The target is the ribonuclease P protein component from Aeriscardovia sp.

Target sequence: MNPTLGRVRKHSEFLEVCRGPRTASPHLVFHYSLSSGTGVDFGFSVPKAVGCAVERNKVKRRLRACCRDLAGSLPEGARVVLRARPSAAAAGFWDLHSEVEGAFLKIASEA

Starting minibinder sequence: NEIIRGIEEAIRLLRGAREVDDRAYDEIIRAFRRLERVLRRQGEGNLLRRVQTMLEALQKVRKRPDTREGRRKKRRMFRIVANPLEKIRDRLLQ

The two are predicted to dock like this:
């Protein structure tokens, strides 16, 4: 069963997940929350240090695509906020994809 | 192809396990160790790192207690690891 790609909709949910456990990779930081709900929800933080609006939107779209591809690696009820480091703008897509893959495996191993 | 055969053996063990117990985990860990050696020898650094991350996840979940929930999580990890391995195999076969 593949979870539907959900969004962390409420600002308060976003902040709550960001206060929880984290893991990091060369270009990304992941905050996560593991609950007993259903589905998998994602939030994205691409700060101004990453680049201009066009660059930030490109990074956000790439991360969303990675999450769509890799969501099956997360347990039901997972909420993950992905924060881009400034270096993410220059990273290759497959570098970002590999980092997301590794982080999701780590998160899943803790659930 | 030695890499493809190693990946296919890992997939077979992950998908075919009837009981996901310590013996099943020992078998898959040994298969991943063999795959590591092949990947290192052939200079496949990116794939090696991905396989090592999968192995670390398997080893961590293996430590879960032998409860109904722990066994469920151990079975789930087999499925989670098998999916990316199947994608890798499919790309290598193209």
């Amino acid at each position: 069963m593949n979870p539907t790609l959900g969004r962390v909709r409420k600002h308060s949910e976003f902040l709550e997940v960001c206060r929880g456990p984290r893991t990091a990779s060369p270009h990304l930081v992941f905050h996560y929350s593991l609950s007993s709900g259903t589905g998998v929800d994602f939030g994205f933080s691409v700060p101004k240090a990453v680049g201009c609006a066009v660059e930030r939107n490109k990074v956000k779209r790439r991360l969303r695509a990675c999450c769509r591809d890799l969501a099956g690696s997360l347990p039901e009820g997972a909420r993950v906020v992905l924060r881009a480091r400034p270096s993410a703008a220059a990273a290759g897509f497959w570098d970002l994809h590999s980092e997301v893959e590794g982080a999701f495996l780590k998160i899943a191993s803790e659930a | 192809n030695e890499i493809i055969r190693g990946i296919e053996e890992a997939i077979r063990l992950l998908r075919g396990a009837r009981e996901v117990d310590d013996r099943a985990y020992d078998e898959i860990i040994r298969a991943f160790r063999r795959l590591e050696r092949v990947l290192r020898r052939q200079g496949e650094g990116n794939l090696l790192r991905r396989v090592q991350t999968m192995l670390e996840a398997l080893q961590k979940v293996r430590k879960r207690p032998d409860t109904r929930e722990g066994r469920r999580k151990k079975r789930r990890m087999f499925r989670i690891v098998a999916n990316p391995l199947e994608k890798i195999r499919d790309r290598l076969l193209q």

All structures and binding outcomes here are computational predictions, and none has been measured.

Q: What happens when the binder takes Ala10→Leu in helix 1 together with Thr53→Ser in helix 3?

A: Predicted affinity increases over the starting design, and this variant becomes the incumbent, the design that further edits build on. Position 10 has no steady contact with the target as either residue. Thr53 lay against the target's Gly102 and Leu105, whereas the smaller serine only grazes Leu105. These contacts do not explain the gain, and neither edit can be credited alone.

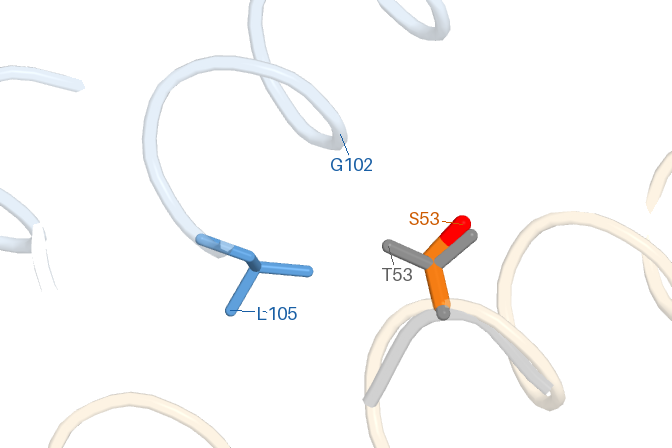
Thr53→Ser near the target's Gly102 and Leu105, with the old side chain in gray, the new one in orange and target residues in blue. In every panel, a dashed line is a polar contact in that particular model; the text goes by what most predictions agree on, which may be fewer bonds.

Q: How does Arg91→Ile, in helix 4, compare with the incumbent?

A: Predicted affinity is essentially unchanged, so the incumbent stays. Arginine rested against the target's Trp94, and the shorter isoleucine finds no lasting partner. That contact seems to contribute little in this design.

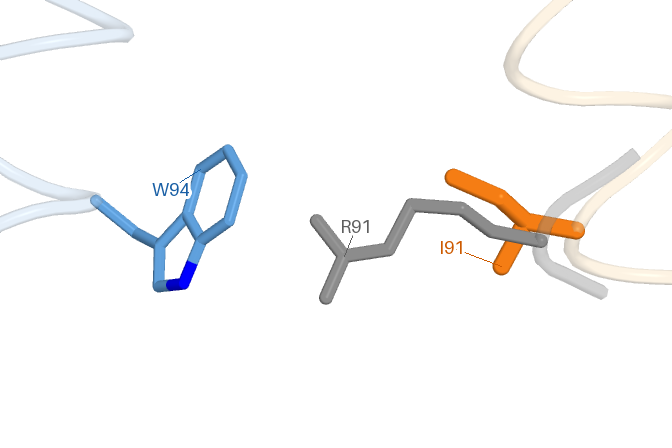
Arg91→Ile beside the target's Trp94.

Q: What comes of pairing Met77→Leu with Lys87→Tyr, both in helix 4?

A: The pair is computed to be unfavorable and is dropped. Methionine touched the target's Ala108 and Ser109, while leucine reaches only Ala108. Tyrosine gives up lysine's salt bridge and backbone hydrogen bond to the target's Asp69, leaning on Asp69 and His97 instead. The binder's Pro84 also gains contact with the target's Glu101. Either edit could be responsible for the decline.

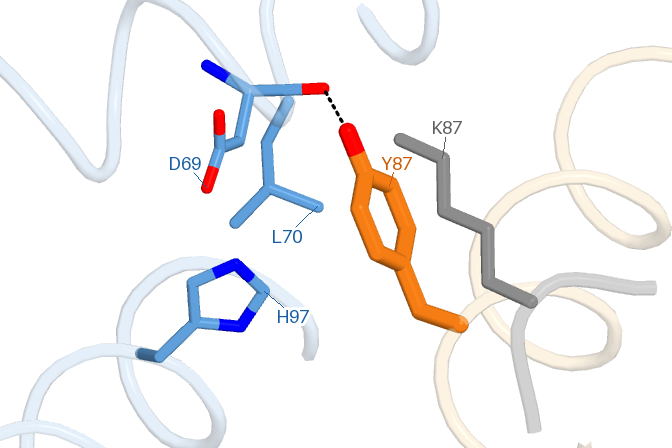
Lys87→Tyr with the target's Asp69, Leu70 and His97.

Q: What does Arg64→Phe do in the loop between helices 3 and 4?

A: Predicted affinity decreases, and arginine is retained. It donated hydrogen bonds to the backbone of Glu110 and Ala111, at the end of the target chain. Phenylalanine has no donor in its side chain and merely brushes the target's Ser109, so the lost polar bonds are the likely cost.

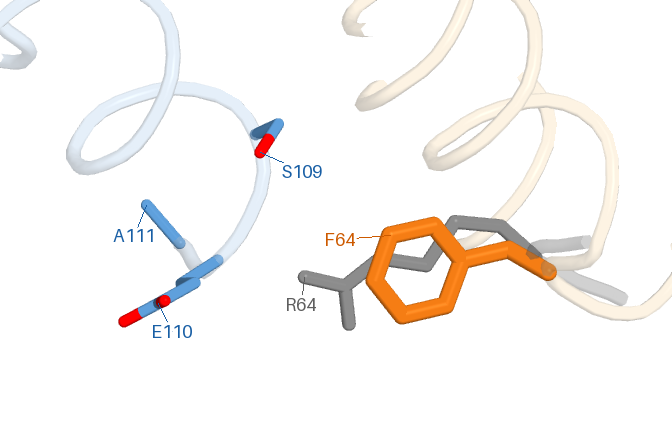
Arg64→Phe near the target's Ser109, Glu110 and Ala111.

Q: How does the binder fare with Met77→Ser?

A: This edit is computed to be strongly unfavorable and is discarded. Methionine's long, nonpolar side chain covered the target's Ala108 and Ser109. With serine, the model cannot place the binder with confidence, so no new contacts can be described. A small polar residue probably leaves this patch of target helix unfilled.

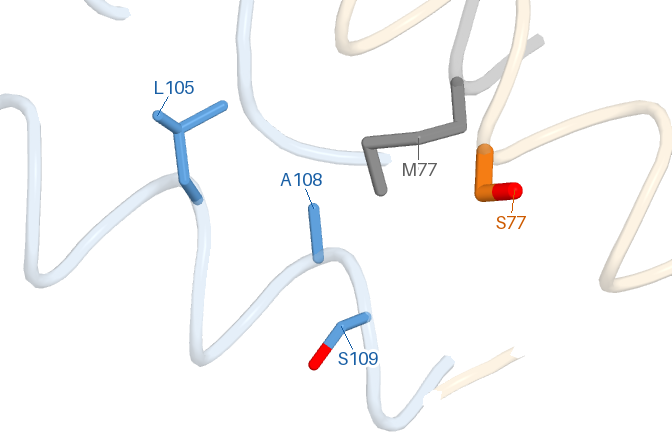
Met77→Ser with the target's Leu105, Ala108 and Ser109.

Q: What is the effect of reversing a charge with Lys87→Glu?

A: The edit is computed to be about neutral, and the incumbent stands. The salt bridge and hydrogen bond to the target's Asp69 disappear, and the new glutamate sits near the like charge of the target's Glu101. Meanwhile, the binder's Lys60 gains contact with the target's Glu110. Either that compensates or the bridge is worth little, as is common for ion pairs exposed to water.

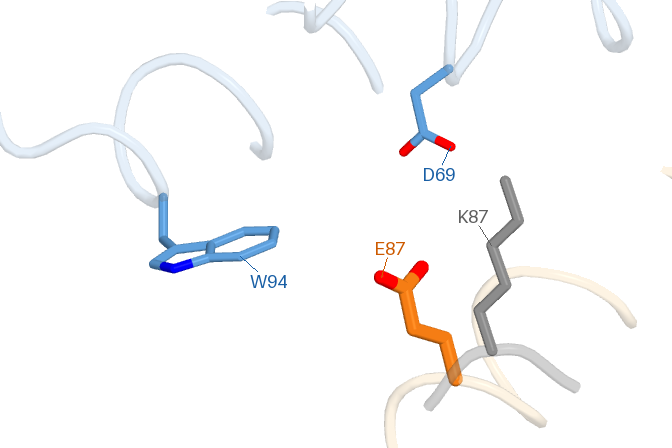
Lys87→Glu with the target's Asp69 and Trp94.

Q: What follows from combining Arg50→Val in helix 3 with Met77→Phe?

A: Predicted affinity decreases sharply, and neither edit is kept. Valine touches the target's Ser98 and Glu101 but cannot replace arginine's salt bridge to Glu101. Phenylalanine meets the target's Ala108 and Ser109, as methionine did. Elsewhere, the binder's Arg64 loses its hydrogen bond to the target's Glu110, and the binder's Lys73 lets go of Ala111. The missing bridge or a bulky ring displacing the target's tail could be to blame, but this variant cannot separate them.

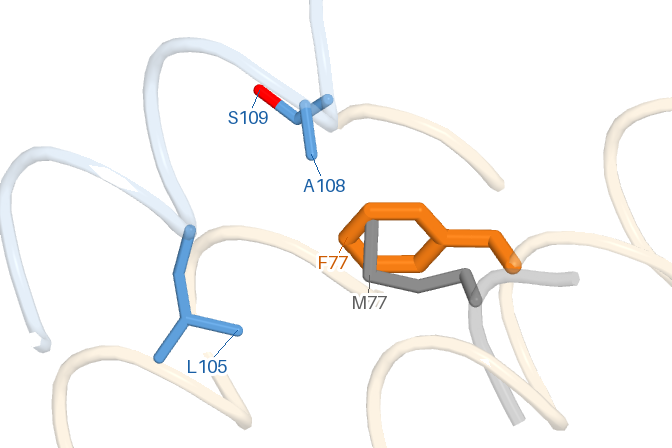
Met77→Phe with the target's Leu105, Ala108 and Ser109.

Q: Does Arg76→Trp, in helix 4, make a difference?

A: Predicted affinity holds about steady, leaving the incumbent in place. Arginine hydrogen-bonded to the backbone of the target's Leu74 and lay against Pro75. Tryptophan keeps the Pro75 contact and trades the hydrogen bond for contact with the target's Ala108, apparently an even exchange.

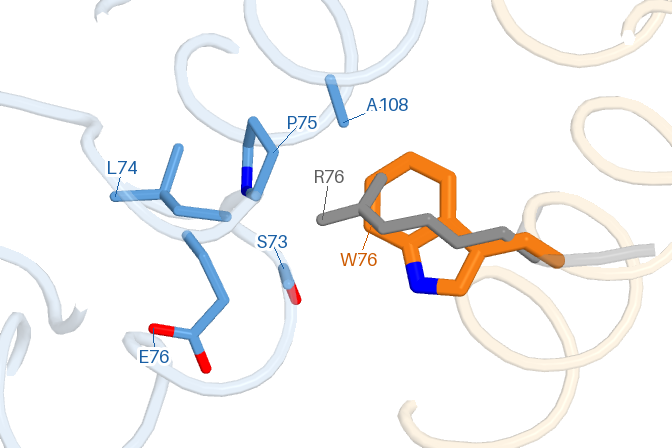
Arg76→Trp near the target's Leu74, Pro75 and Ala108.

Q: How does Arg76→Glu fare at the same position?

A: It is computed to be roughly neutral and is not adopted. Glutamate stays against the target's Pro75 and hydrogen-bonds to the backbone of the target's own Glu76 in place of Leu74. The binder's Arg79 and Ile80 gain contacts along the target's Gly72 to Leu74, while its Ala57 loses Leu105 and its Arg64 loses the bond to Glu110. The sign of the charge here seems to matter little.

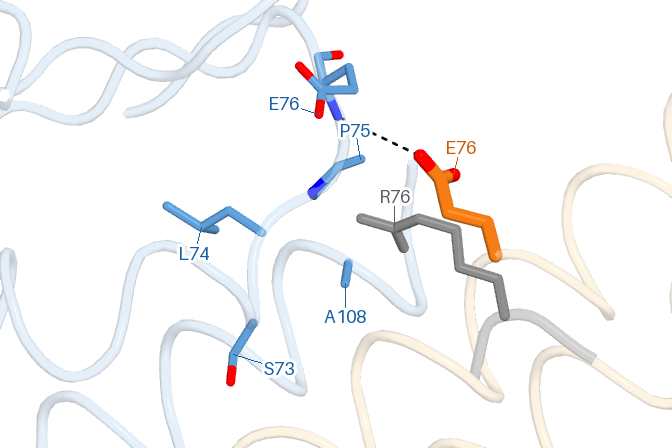
Arg76→Glu near the target's Leu74, Pro75 and Glu76.

Q: What does Ile80→Lys, also in helix 4, bring?

A: A large decrease in predicted affinity follows, so isoleucine stays. It touched only the target's Ser73, whereas lysine hydrogen-bonds to the backbone of Gly72, Ser73 and Leu74 and lies against Ser73 and Ala108. More contacts need not make a better design. Drawing a charged group out of water is costly, and these bonds may not repay that cost.

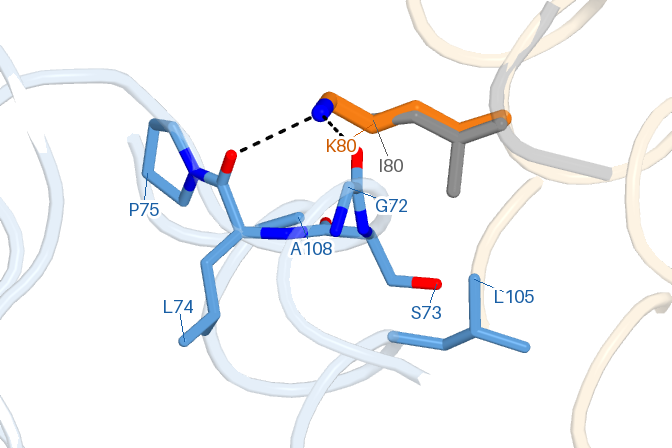
Ile80→Lys with the target's Gly72, Ser73, Leu74 and Ala108.

Q: What happens with Val61→Leu in helix 3?

A: The edit is computed to be unfavorable, and valine remains. Both side chains rest on the target's Ser109, so the contacts do not account for the difference. The longer leucine may simply fit the space less well.

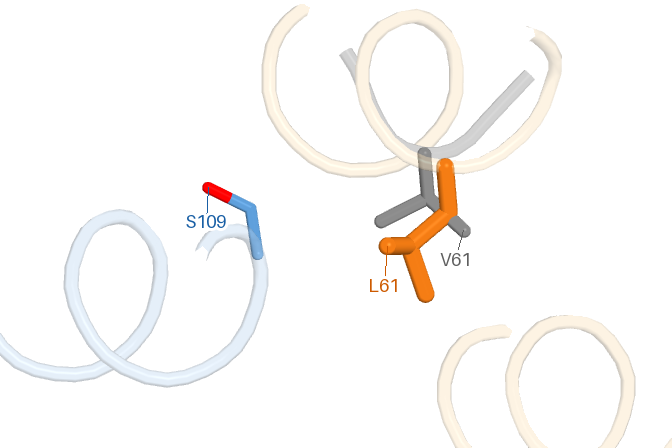
Val61→Leu beside the target's Ser109.

Q: How does the design respond to Arg76→Ile?

A: Predicted affinity decreases, and the edit is set aside. Isoleucine keeps neither arginine's hydrogen bond to the target's Leu74 nor its contact with Pro75. Arginine, tryptophan and glutamate all reach Pro75, which suggests that reach matters more here than any particular chemistry.

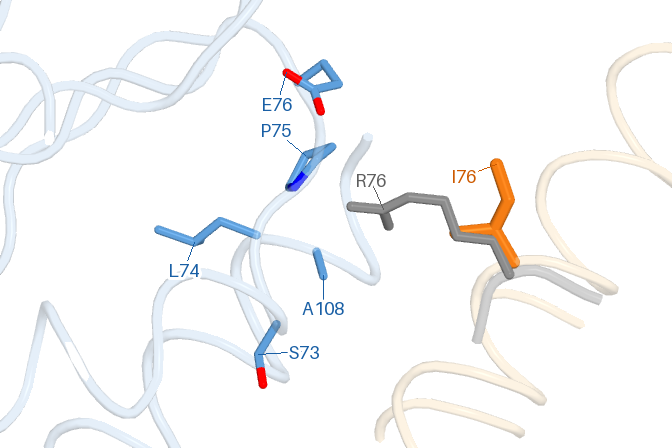
Arg76→Ile near the target's Leu74 and Pro75.

Q: What is the result of Ile80→Phe?

A: It is computed to be favorable, and the variant becomes the incumbent. Where isoleucine met only the target's Ser73, phenylalanine spreads across Gly72, Ser73, Leu74, Pro75 and Ala108, and its backbone hydrogen-bonds to Ser73. Other binder residues engage too: Met77 reaches the target's Leu105, Asn83 bonds to the backbone of Gly72, and Pro84 meets Glu101. The ring appears to fill the space between the target's loop and helix without the penalty of burying lysine's charge.

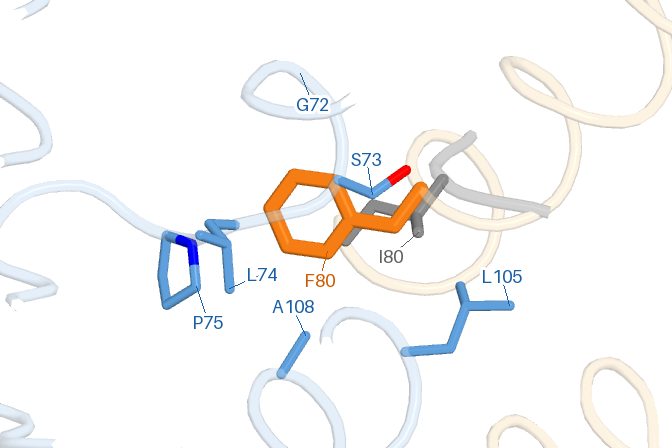
Ile80→Phe with the target's Gly72 to Pro75 loop, Leu105 and Ala108.

Q: What does Asn83→Arg, about a turn further along helix 4, do?

A: Predicted affinity decreases relative to the Phe80 incumbent, which is kept. Asparagine hydrogen-bonded to the backbone of the target's Gly72, but arginine hardly meets that residue. The binder's Pro84 loses the target's Glu101, and its Lys87 trades packing against Asp69 for a bond to that residue's backbone. The short amide seems better matched to this gap.

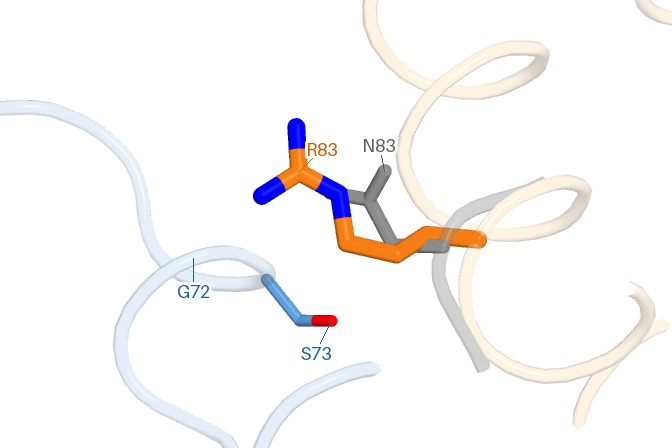
Asn83→Arg near the target's Gly72 and Ser73.

Q: How does Arg91→Tyr compare?

A: This variant is computed to be unfavorable and is not carried forward. Tyrosine loses arginine's contact with the target's Trp94 and finds no stable replacement, although the binder's Lys87 gains a hydrogen bond to the backbone of the target's Asp69. Isoleucine lost the same contact at no apparent cost in an earlier incumbent, so that loss alone does not explain this result.

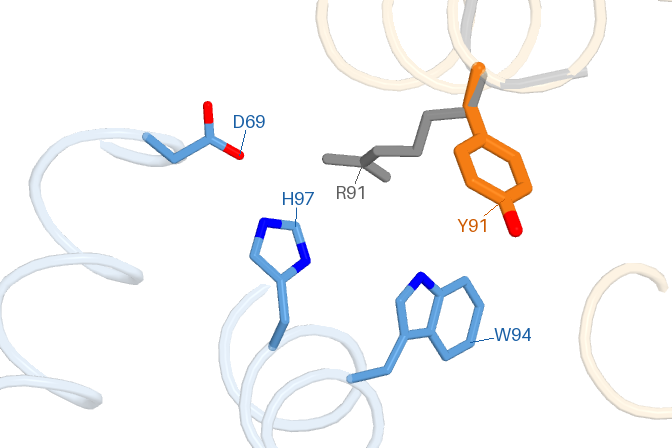
Arg91→Tyr with the target's Asp69, Trp94 and His97.

Q: What happens on making Phe80→Gln?

A: Predicted affinity decreases steeply, so phenylalanine stays. Glutamine offers only a hydrogen bond to the backbone of the target's Ser73 in place of the ring's broad coverage. The binder's Met77, Asn83 and Lys87 also lose contacts with the target's Leu105, Gly72 and Asp69, respectively. Together with the lysine variant, this suggests that the site needs nonpolar bulk more than side-chain hydrogen bonds.

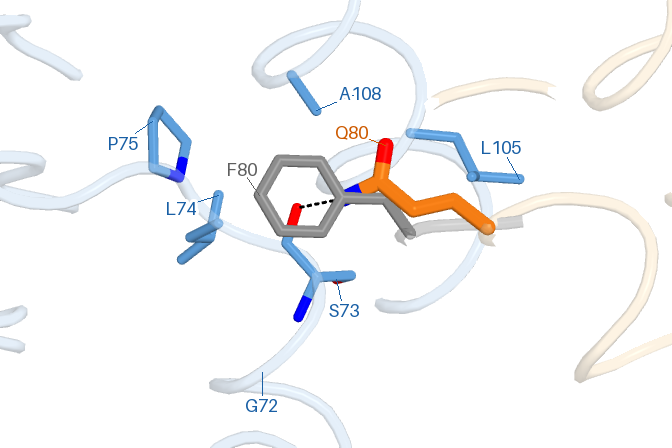
Phe80→Gln with the target's Gly72 to Pro75 loop and Ala108.

Q: What does Ala57→Val do in helix 3?

A: Predicted affinity increases, and this variant becomes the incumbent. Alanine touched the target's Leu105, and valine spans both Leu105 and Ser109, a helical turn apart. The binder's Lys60 gains a hydrogen bond to Ser109, while its Arg64 loses the one to the backbone of Glu110. The added methyl groups probably fill a small gap against the target helix.

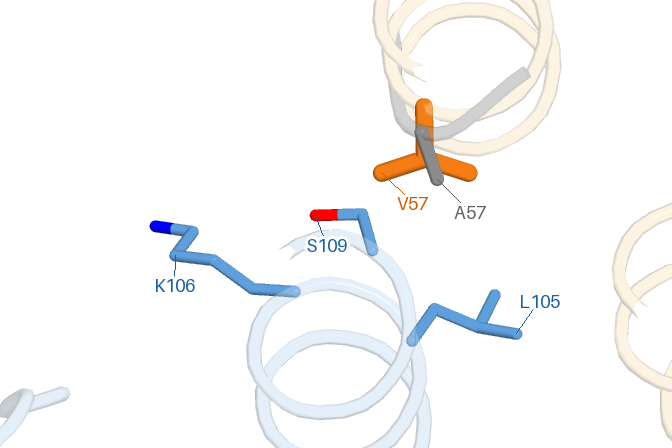
Ala57→Val with the target's Leu105, Lys106 and Ser109.

The best design overall carries Ala10→Leu, Thr53→Ser, Ile80→Phe and Ala57→Val. Its predicted affinity is far higher than that of the starting design, and its interface is modelled with confidence.

Final sequence: NEIIRGIEELIRLLRGAREVDDRAYDEIIRAFRRLERVLRRQGEGNLLRRVQSMLEVLQKVRKRPDTREGRRKKRRMFRFVANPLEKIRDRLLQ

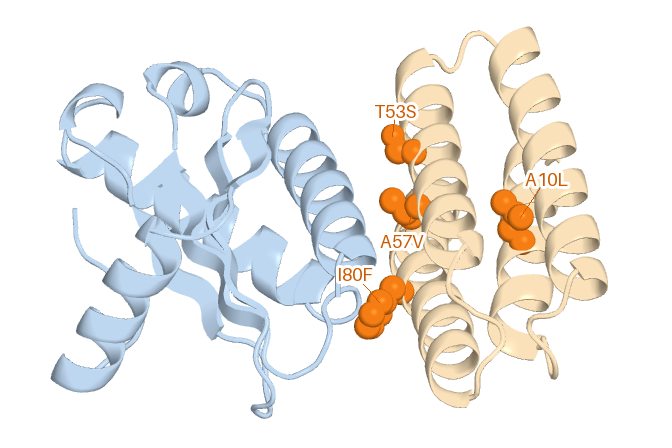
The whole final complex, with the target in pale blue, the binder in pale orange and side chains that differ from the start as orange spheres.

The predictions favor a binder that lays nonpolar side chains over the target's Leu105, Ala108 and Ser109 and the neighboring Gly72 to Pro75 loop. On the binder, that means an aromatic ring at position 80, methionine at 77 and compact valines at 57 and 61.

Around this core, the predictions favor hydrogen-bond donors for the target's backbone: the binder's Arg64 at the chain end and its Asn83 at Gly72. The best design also keeps Lys73 bonded to the target's Ala111, Lys60 to Ser109 and Arg50 paired with Glu101, though none of these was edited alone. Binder position 76 accepts varied side chains that reach the target's Pro75, and the salt bridge from Lys87 to the target's Asp69 appears dispensable.

The edits computed to cost most on their own are lysine or glutamine at binder position 80 and serine at 77. The predictions also argue against phenylalanine at 64, leucine at 61, isoleucine at 76, arginine at 83 and tyrosine at 91.